# Design review: an antibody Fv against the cryptic POLO box 1 of PLK4

The binder covered a surface formed by a C-terminal helix and the neighbouring strand and loop of the cryptic POLO box 1 (CPB1) domain of the Aedes aegypti serine/threonine-protein kinase PLK4. Lysine and arginine lay there among aromatic and aliphatic side chains.

Target sequence: KKRLDIPPLNTARLLPNRHKTKNAILSIRSSGEVVLEFIKFKTRYKENRVVDVCRISSDGLRFVLYHPDGGKGVPIEEEPPDLPPGGADSIFSYENLPEKHWKKYQYAARFVQMVKAK

Starting Fv: VH: QVQLQQSGPRLVRPSQTLSLTCAISGDSISSENVVLSWIRQSPSRGLEWLGRTYYRGRWHDDYAVSVKSRITVNPDTSRNQFTLQLNSVTPEDTALYYCARNSDDDILRFGVLGYWGQGTLVTVSS VL: QSALTQPASVSGSPGQSITISCTGTSSDIGYFNAVSWYQQHPDKAPKVLLYEVDERPSGVSSRFSGSKSGNTASLTISGLQAEDQADYHCSSLTKSMKLVFGGGTKLTVL

All structures and binding effects here came from computation, and none from measurement. Binder residues carry H: for the heavy chain or L: for the light, and target residues have no prefix. Numbering is sequential along each chain.

At the start, the heavy chain met the stretch from Asn17 to Asn23, CDR-H3 reached between strand and helix, and the light chain lay along the helix from Lys103 to Met114. Each mutant was made from the working design, the best one up to that point.

## L:Glu52Leu

L:Glu52 in CDR-L2 formed a salt bridge with Arg110, rested against Tyr107 and hydrogen-bonded through its backbone to Lys103. As a result of the change to leucine, much predicted affinity was lost. No reliable pose remained, probably because leucine could not offset the charge of Arg110.

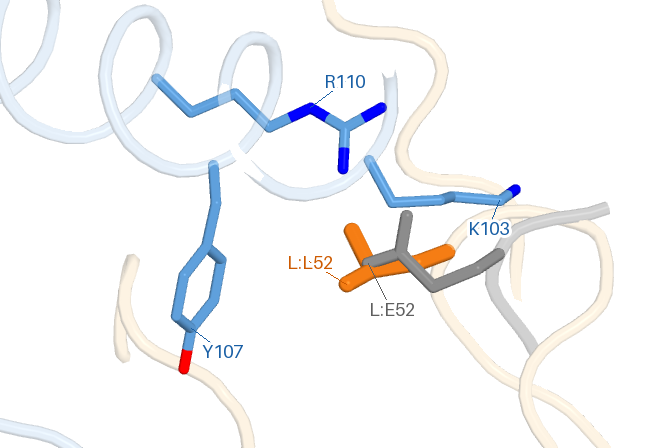
L:Glu52Leu is shown with the old side chain in gray, the new one in orange, and target residues Lys103, Tyr107 and Arg110 in blue. Each close-up shows one of several predicted models, with close polar atoms joined by dashes; some don't hold up in repeat predictions, and the text doesn't count them.

## L:Asp54Asn

L:Asp54, also in CDR-L2, paired with Lys103. When asparagine was modeled there, the complex was essentially unaffected, and the mutation was not kept. The amide only grazed Lys103. The salt bridge may have been dispensable because L:Glu55 engaged the same lysine.

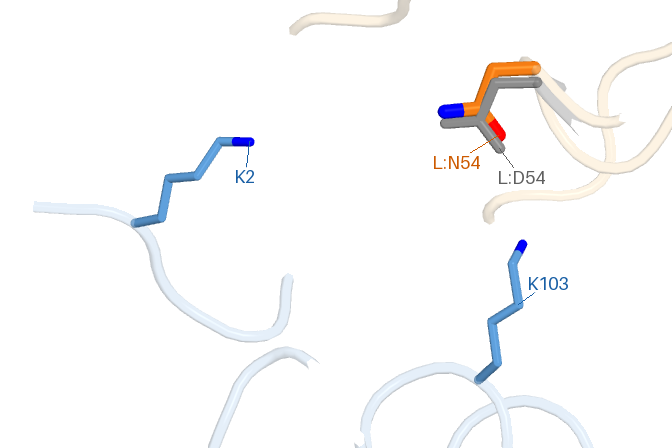
L:Asp54Asn is shown with target Lys2 and Lys103.

## L:Phe32Asn and L:Ala34Trp

In CDR-L1, L:Phe32 lay against Arg110 and Gln113, while L:Ala34 just reached Arg110. The double mutant was predicted to lose affinity sharply. It could not be placed with confidence. Loss of the phenyl ring, crowding by tryptophan or both could have been responsible.

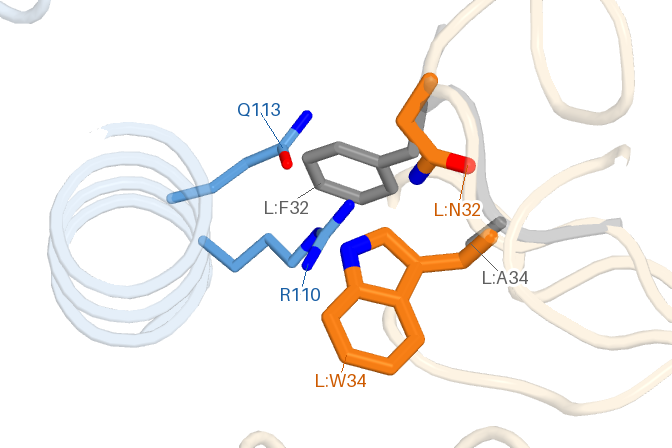
L:Phe32Asn and L:Ala34Trp are shown with target Arg110 and Gln113, the old binder overlaid on the new pose.

## H:Asp104Tyr, H:Arg109Ser and L:Glu52Arg

In CDR-H3, H:Asp104 made a salt bridge to Lys22 and a backbone hydrogen bond to Asn23, and H:Arg109 brushed His19. L:Glu52 paired with Arg110. The computed effect of replacing all three was strongly unfavorable, leaving no dependable pose. Putting an arginine opposite Arg110 was a plausible cause, though it was not tested alone.

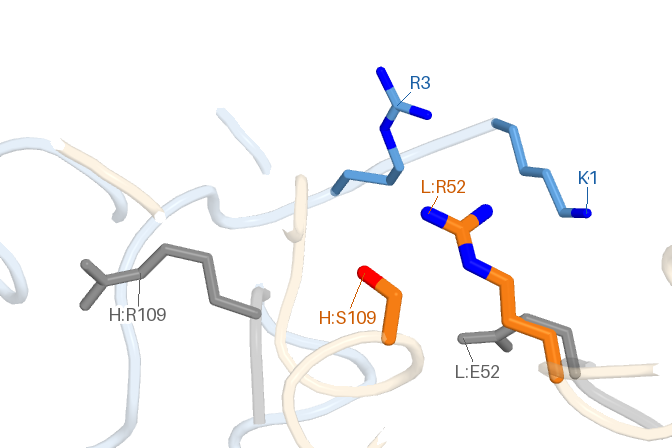
L:Glu52Arg and H:Arg109Ser are shown with target Lys1 and Arg3, the old binder overlaid on the new pose.

## H:Asn33Ser

H:Asn33 in CDR-H1 contacted Thr21 and Lys22 and hydrogen-bonded to the Lys22 backbone. Introduced into the working design, serine produced no net change in predicted binding and was not adopted. It scarcely reached Lys22, but a new bond from the H:Ile107 backbone to Thr21 may have compensated.

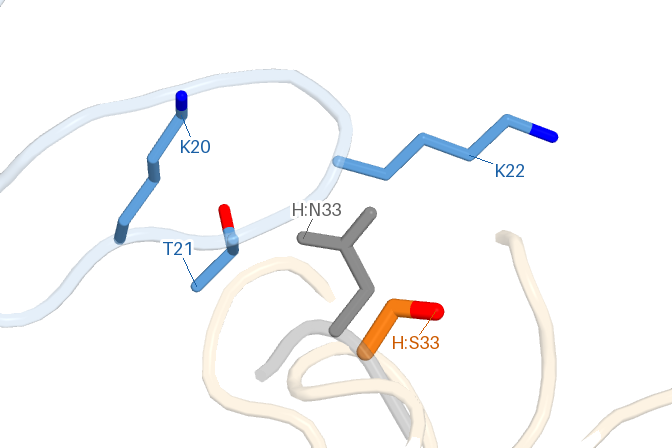
H:Asn33Ser is shown with target Lys20, Thr21 and Lys22.

## H:Asn33Thr, H:Asp104Glu and L:Tyr31Asn

H:Asn33 and H:Asp104 both held Lys22, while L:Tyr31 in CDR-L1 lightly touched Ile6 and Gln113. With these three mutations, predicted affinity fell steeply. No trustworthy pose emerged, so the contacts could not show which mattered.

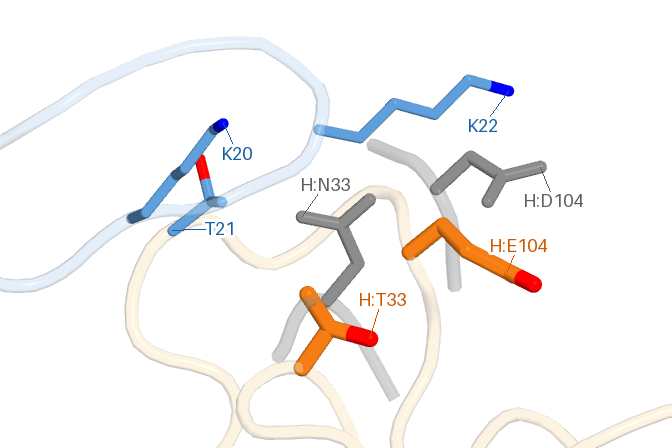
H:Asn33Thr and H:Asp104Glu are shown with target Lys20, Thr21 and Lys22.

## H:Ile107Met

H:Ile107 in CDR-H3 nestled against Ala24, Phe38 and Tyr107. When methionine was modeled, the complex was about as stable as before, and isoleucine stayed. Methionine retained only Tyr107, while the light chain picked up polar contacts with Asp5, which perhaps balanced the lost packing.

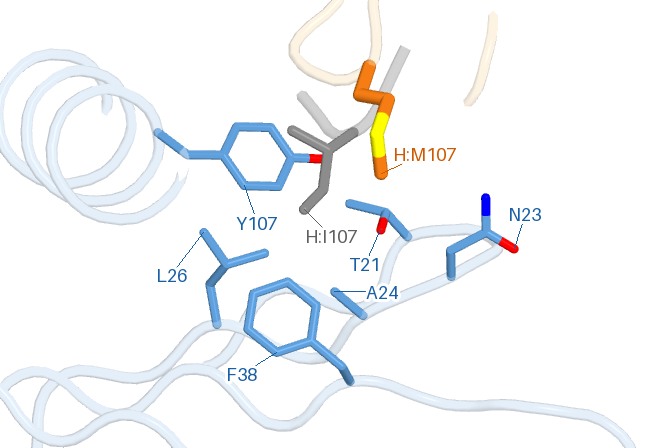
H:Ile107Met is shown with target Thr21, Asn23, Ala24, Leu26, Phe38 and Tyr107.

## L:Ala34Tyr

L:Ala34 made only glancing contact with Arg110. The tyrosine mutant lost much of its predicted affinity and had no reliable pose. The ring probably did not fit beside Arg110 with the surrounding loop as it then stood.

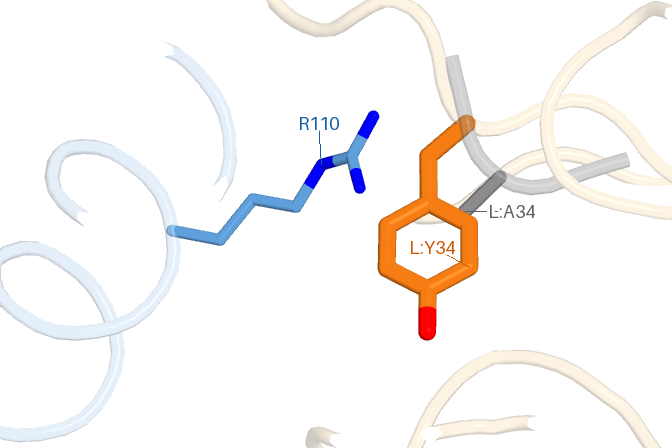
L:Ala34Tyr is shown with target Arg110.

## H:Glu32Asn, H:Asp105Gly and L:Ala34Val

H:Glu32 in CDR-H1 grazed Lys20, H:Asp105 in CDR-H3 had no steady partner, and L:Ala34 bordered Arg110. The combined effect on computed binding was strongly unfavorable, and the pose became uncertain. Fewer acids facing a basic surface, a looser CDR-H3 or crowding by valine could each have contributed.

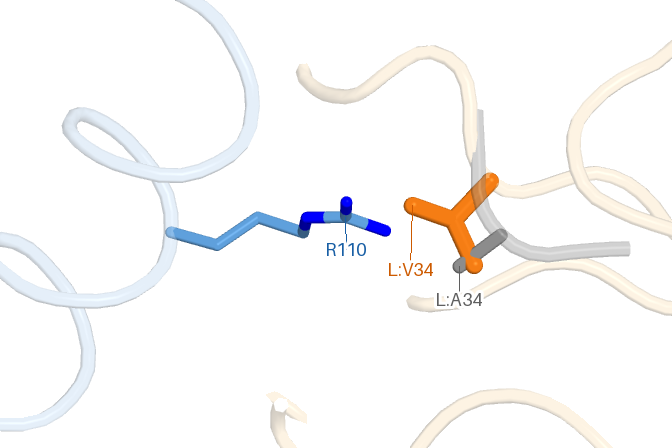
L:Ala34Val is shown with target Arg110.

## L:Lys98Leu

L:Lys98 in CDR-L3 had no lasting contact with the target. Introduced into the working design, leucine produced a gain in predicted binding and was carried forward.

Leucine made no steady contact either. Elsewhere, Lys118 gained a salt bridge with H:Asp62 and a hydrogen bond with the H:Asp61 backbone, and the H:Ile107 backbone bonded to Thr21. The benefit was presumably indirect, through loop positioning or reduced positive charge near a basic target.

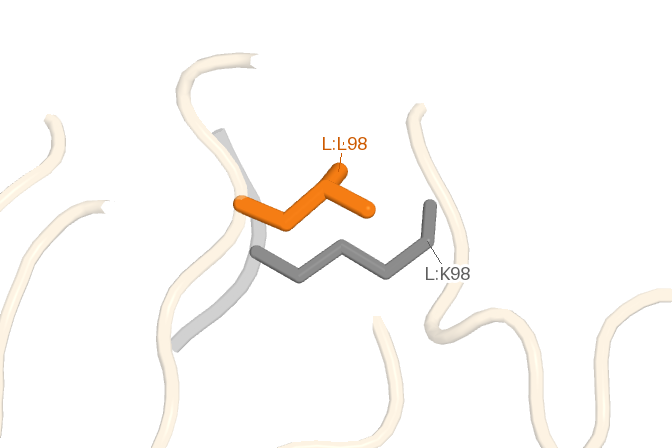
L:Lys98Leu is shown with no target residue near enough to draw.

## H:Asn33Ala

H:Asn33 still lay against Thr21 and Lys22, bonded to the latter's backbone. As a result of trimming it to alanine, predicted affinity dropped greatly, and the binder had no well-defined placement. Since serine had been tolerated in the earlier design, the position seemed to need a small polar group.

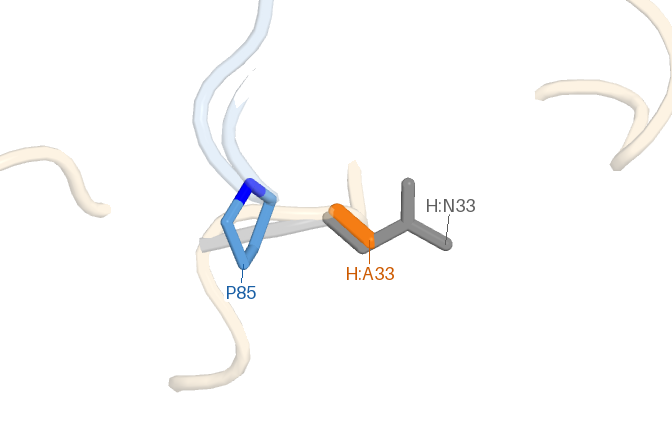
H:Asn33Ala is shown with target Pro85, the old binder overlaid on the new pose.

## L:Asn33Asp and L:Ser96Asn

L:Asn33 in CDR-L1 touched Gln106 and bonded through its backbone to Arg110, while L:Ser96 in CDR-L3 had no steady contact. When both mutations were modeled, the complex was greatly stabilized, and this mutant became the working design.

L:Asp33 kept the Arg110 bond and added side-chain and backbone hydrogen bonds to Gln106. L:Asn96 merely brushed Ala117, and H:Asp104 let go of Lys22 and Asn23. Firmer anchoring of an acidic residue on the basic helix was a likely explanation, although neither mutation was tested separately.

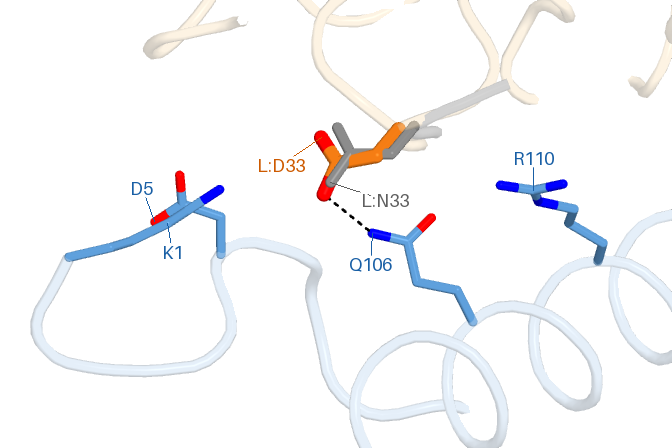
L:Asn33Asp is shown with target Lys1, Asp5, Gln106 and Arg110.

## H:Arg56Phe

H:Arg56 in CDR-H2 by then rested only on His19. The phenylalanine mutant kept about the same predicted affinity and was set aside. The ring met Asn17, His19 and Lys118 in a shifted pose. H:Asp104 regained its salt bridge to Lys22 while H:Asp62 lost its own to Lys118, so gains and losses may have cancelled.

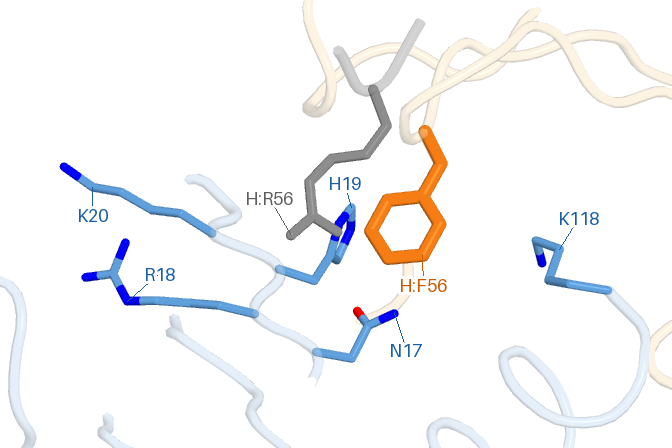
H:Arg56Phe is shown with target Asn17, Arg18, His19, Lys20 and Lys118.

## L:Phe32Ile and L:Ala34Tyr

L:Phe32 covered Ala109, Arg110 and Gln113, and L:Ala34 still only skimmed Arg110. The pair's computed effect on binding was unfavorable, and it was dropped.

Tyrosine now fitted against Arg110, but isoleucine gave up Ala109, L:Asp33 lost its backbone bonds to Gln106 and Arg110, and H:Arg109 came near the like charge of Arg110. The altered loop apparently accommodated tyrosine at the expense of its hold on the helix.

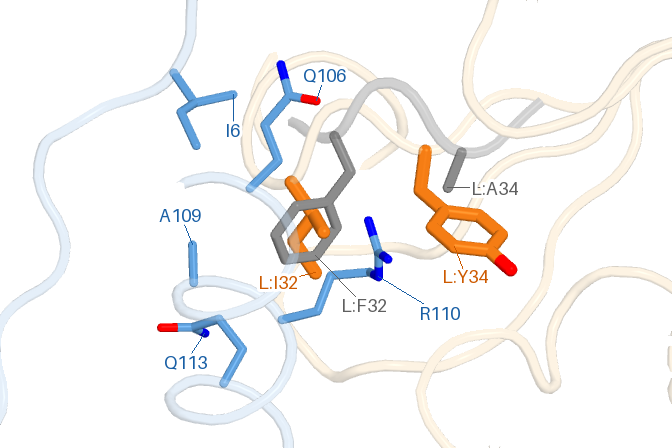
L:Phe32Ile and L:Ala34Tyr are shown with target Ile6, Gln106, Ala109, Arg110 and Gln113.

## H:Arg56Asn

H:Arg56 leaned on His19 without a hydrogen bond. Placed in the working design, asparagine improved predicted binding and was retained. It preserved the His19 contact and bonded to the Lys20 backbone, while H:Arg109 settled against Thr21. A short neutral amide probably suited this strand by offering a hydrogen bond that phenylalanine could not.

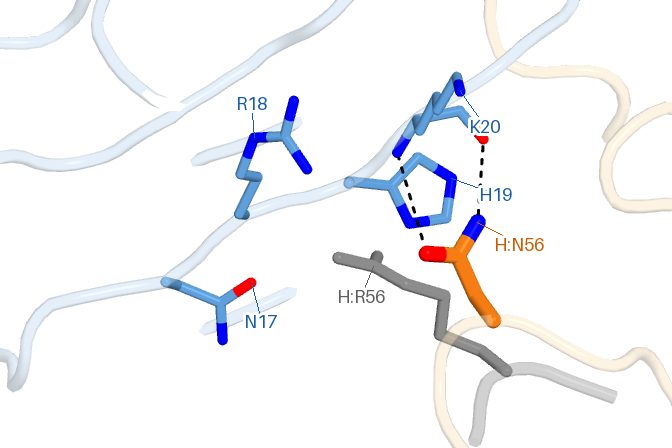
H:Arg56Asn is shown with target Asn17, Arg18, His19 and Lys20.

## H:Gly57Tyr, H:Asp105Asn and H:Arg109Lys

H:Gly57 in CDR-H2 and H:Asp105 had no steady partners, whereas H:Arg109 bonded to His19 and touched Thr21. With these mutations, predicted affinity was neither gained nor lost, and none was kept. H:Tyr57 and H:Asn105 found no lasting contact. H:Lys109 lay against His19 and Thr21 and bonded to the Lys20 backbone, seemingly standing in for arginine.

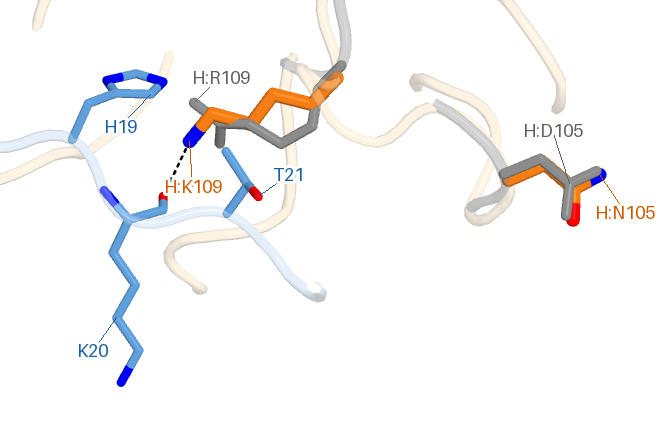
H:Arg109Lys and H:Asp105Asn are shown with target His19, Lys20 and Thr21.

## H:Ile107Val

H:Ile107 contacted Phe38 and Tyr107, with a backbone bond to Thr21. When valine was modeled, the stability of the complex hardly changed, and isoleucine remained. Valine lost only Phe38. Taken with the methionine result, this suggested that the exact hydrophobic shape mattered little here.

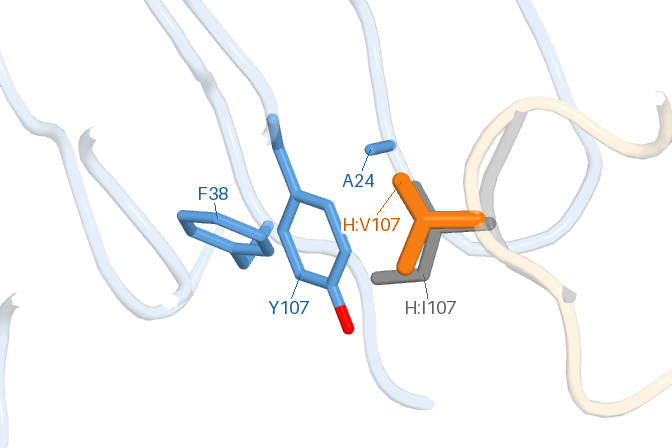
H:Ile107Val is shown with target Ala24, Phe38 and Tyr107.

## H:Tyr54Phe, H:Asn56Tyr and H:Arg109Leu

All three old residues contacted His19. H:Tyr54 in CDR-H2 also bonded to Lys118, H:Asn56 bonded to the Lys20 backbone, and H:Arg109 touched Thr21. The triple mutant gained predicted affinity and was carried forward.

The pose shifted. H:Phe54 met Met114, H:Tyr56 bonded to Asn17 and lay against His19, Met114 and Lys118, and H:Leu109 just reached Arg110. H:Asn33 left Lys22 for His19 and the Lys20 backbone, and H:Arg58 bonded to the Ala117 backbone. Aromatic packing around Met114 and removal of a positive charge may both have helped, but their shares could not be separated.

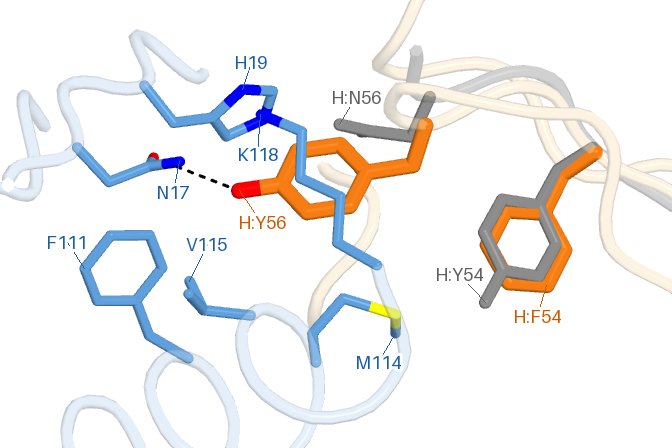
H:Asn56Tyr and H:Tyr54Phe are shown with target Asn17, His19, Phe111, Met114, Val115 and Lys118, the old binder overlaid on the new pose.

## The resulting design

The best design carried H:Tyr54Phe, H:Arg56Tyr (by way of asparagine), H:Arg109Leu, L:Asn33Asp, L:Ser96Asn and L:Lys98Leu. Its predicted binding was far better than at the start, and its interface was modeled with confidence.

Final Fv: VH: QVQLQQSGPRLVRPSQTLSLTCAISGDSISSENVVLSWIRQSPSRGLEWLGRTFYYGRWHDDYAVSVKSRITVNPDTSRNQFTLQLNSVTPEDTALYYCARNSDDDILLFGVLGYWGQGTLVTVSS VL: QSALTQPASVSGSPGQSITISCTGTSSDIGYFDAVSWYQQHPDKAPKVLLYEVDERPSGVSSRFSGSKSGNTASLTISGLQAEDQADYHCSSLTKNMLLVFGGGTKLTVL

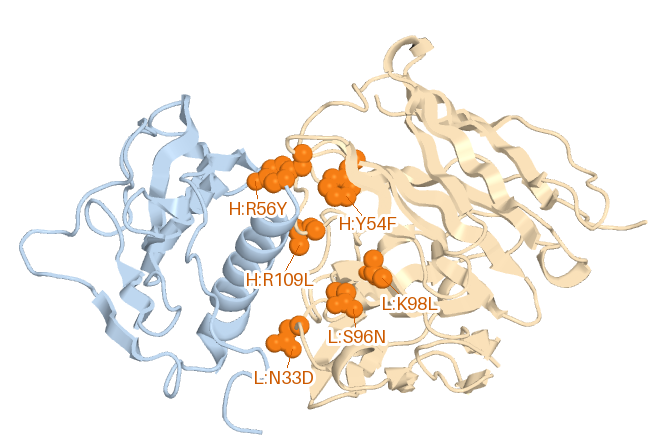
The whole final complex is shown with the target in pale blue, the binder in pale orange, and side chains that differ from the start as orange spheres.

## What this target wants from a binder

Along the helix, the predictions favored acidic partners: L:Glu52 for Arg110 and, as part of a double mutation, L:Asp33 for Gln106. L:Asp54 and L:Glu55 shared Lys103, and the former's charge could be spared. Beside Arg110, the favored pairing was aromatic L:Phe32 with small L:Ala34.

Between helix and strand, the best models used hydrophobic side chains. H:Leu108, never mutated, lay against Leu26, Tyr107, Arg110 and Phe111, while H:Ile107 tolerated methionine or valine. On the strand side, the predictions favored asparagine or serine at H:33 and a neutral hydrogen-bonding residue at H:56, with tyrosine doing best in the company of H:Phe54 and H:Leu109. Every improvement made the binder's net charge more negative, even at L:98 outside the contact surface, although H:Arg56Phe showed that this was not always enough.

The predictions argued against removing the acid at L:52, enlarging L:Ala34 or stripping the polar group from H:33. Replacing L:Phe32 also fared poorly, though it was only tried alongside a larger residue at L:34.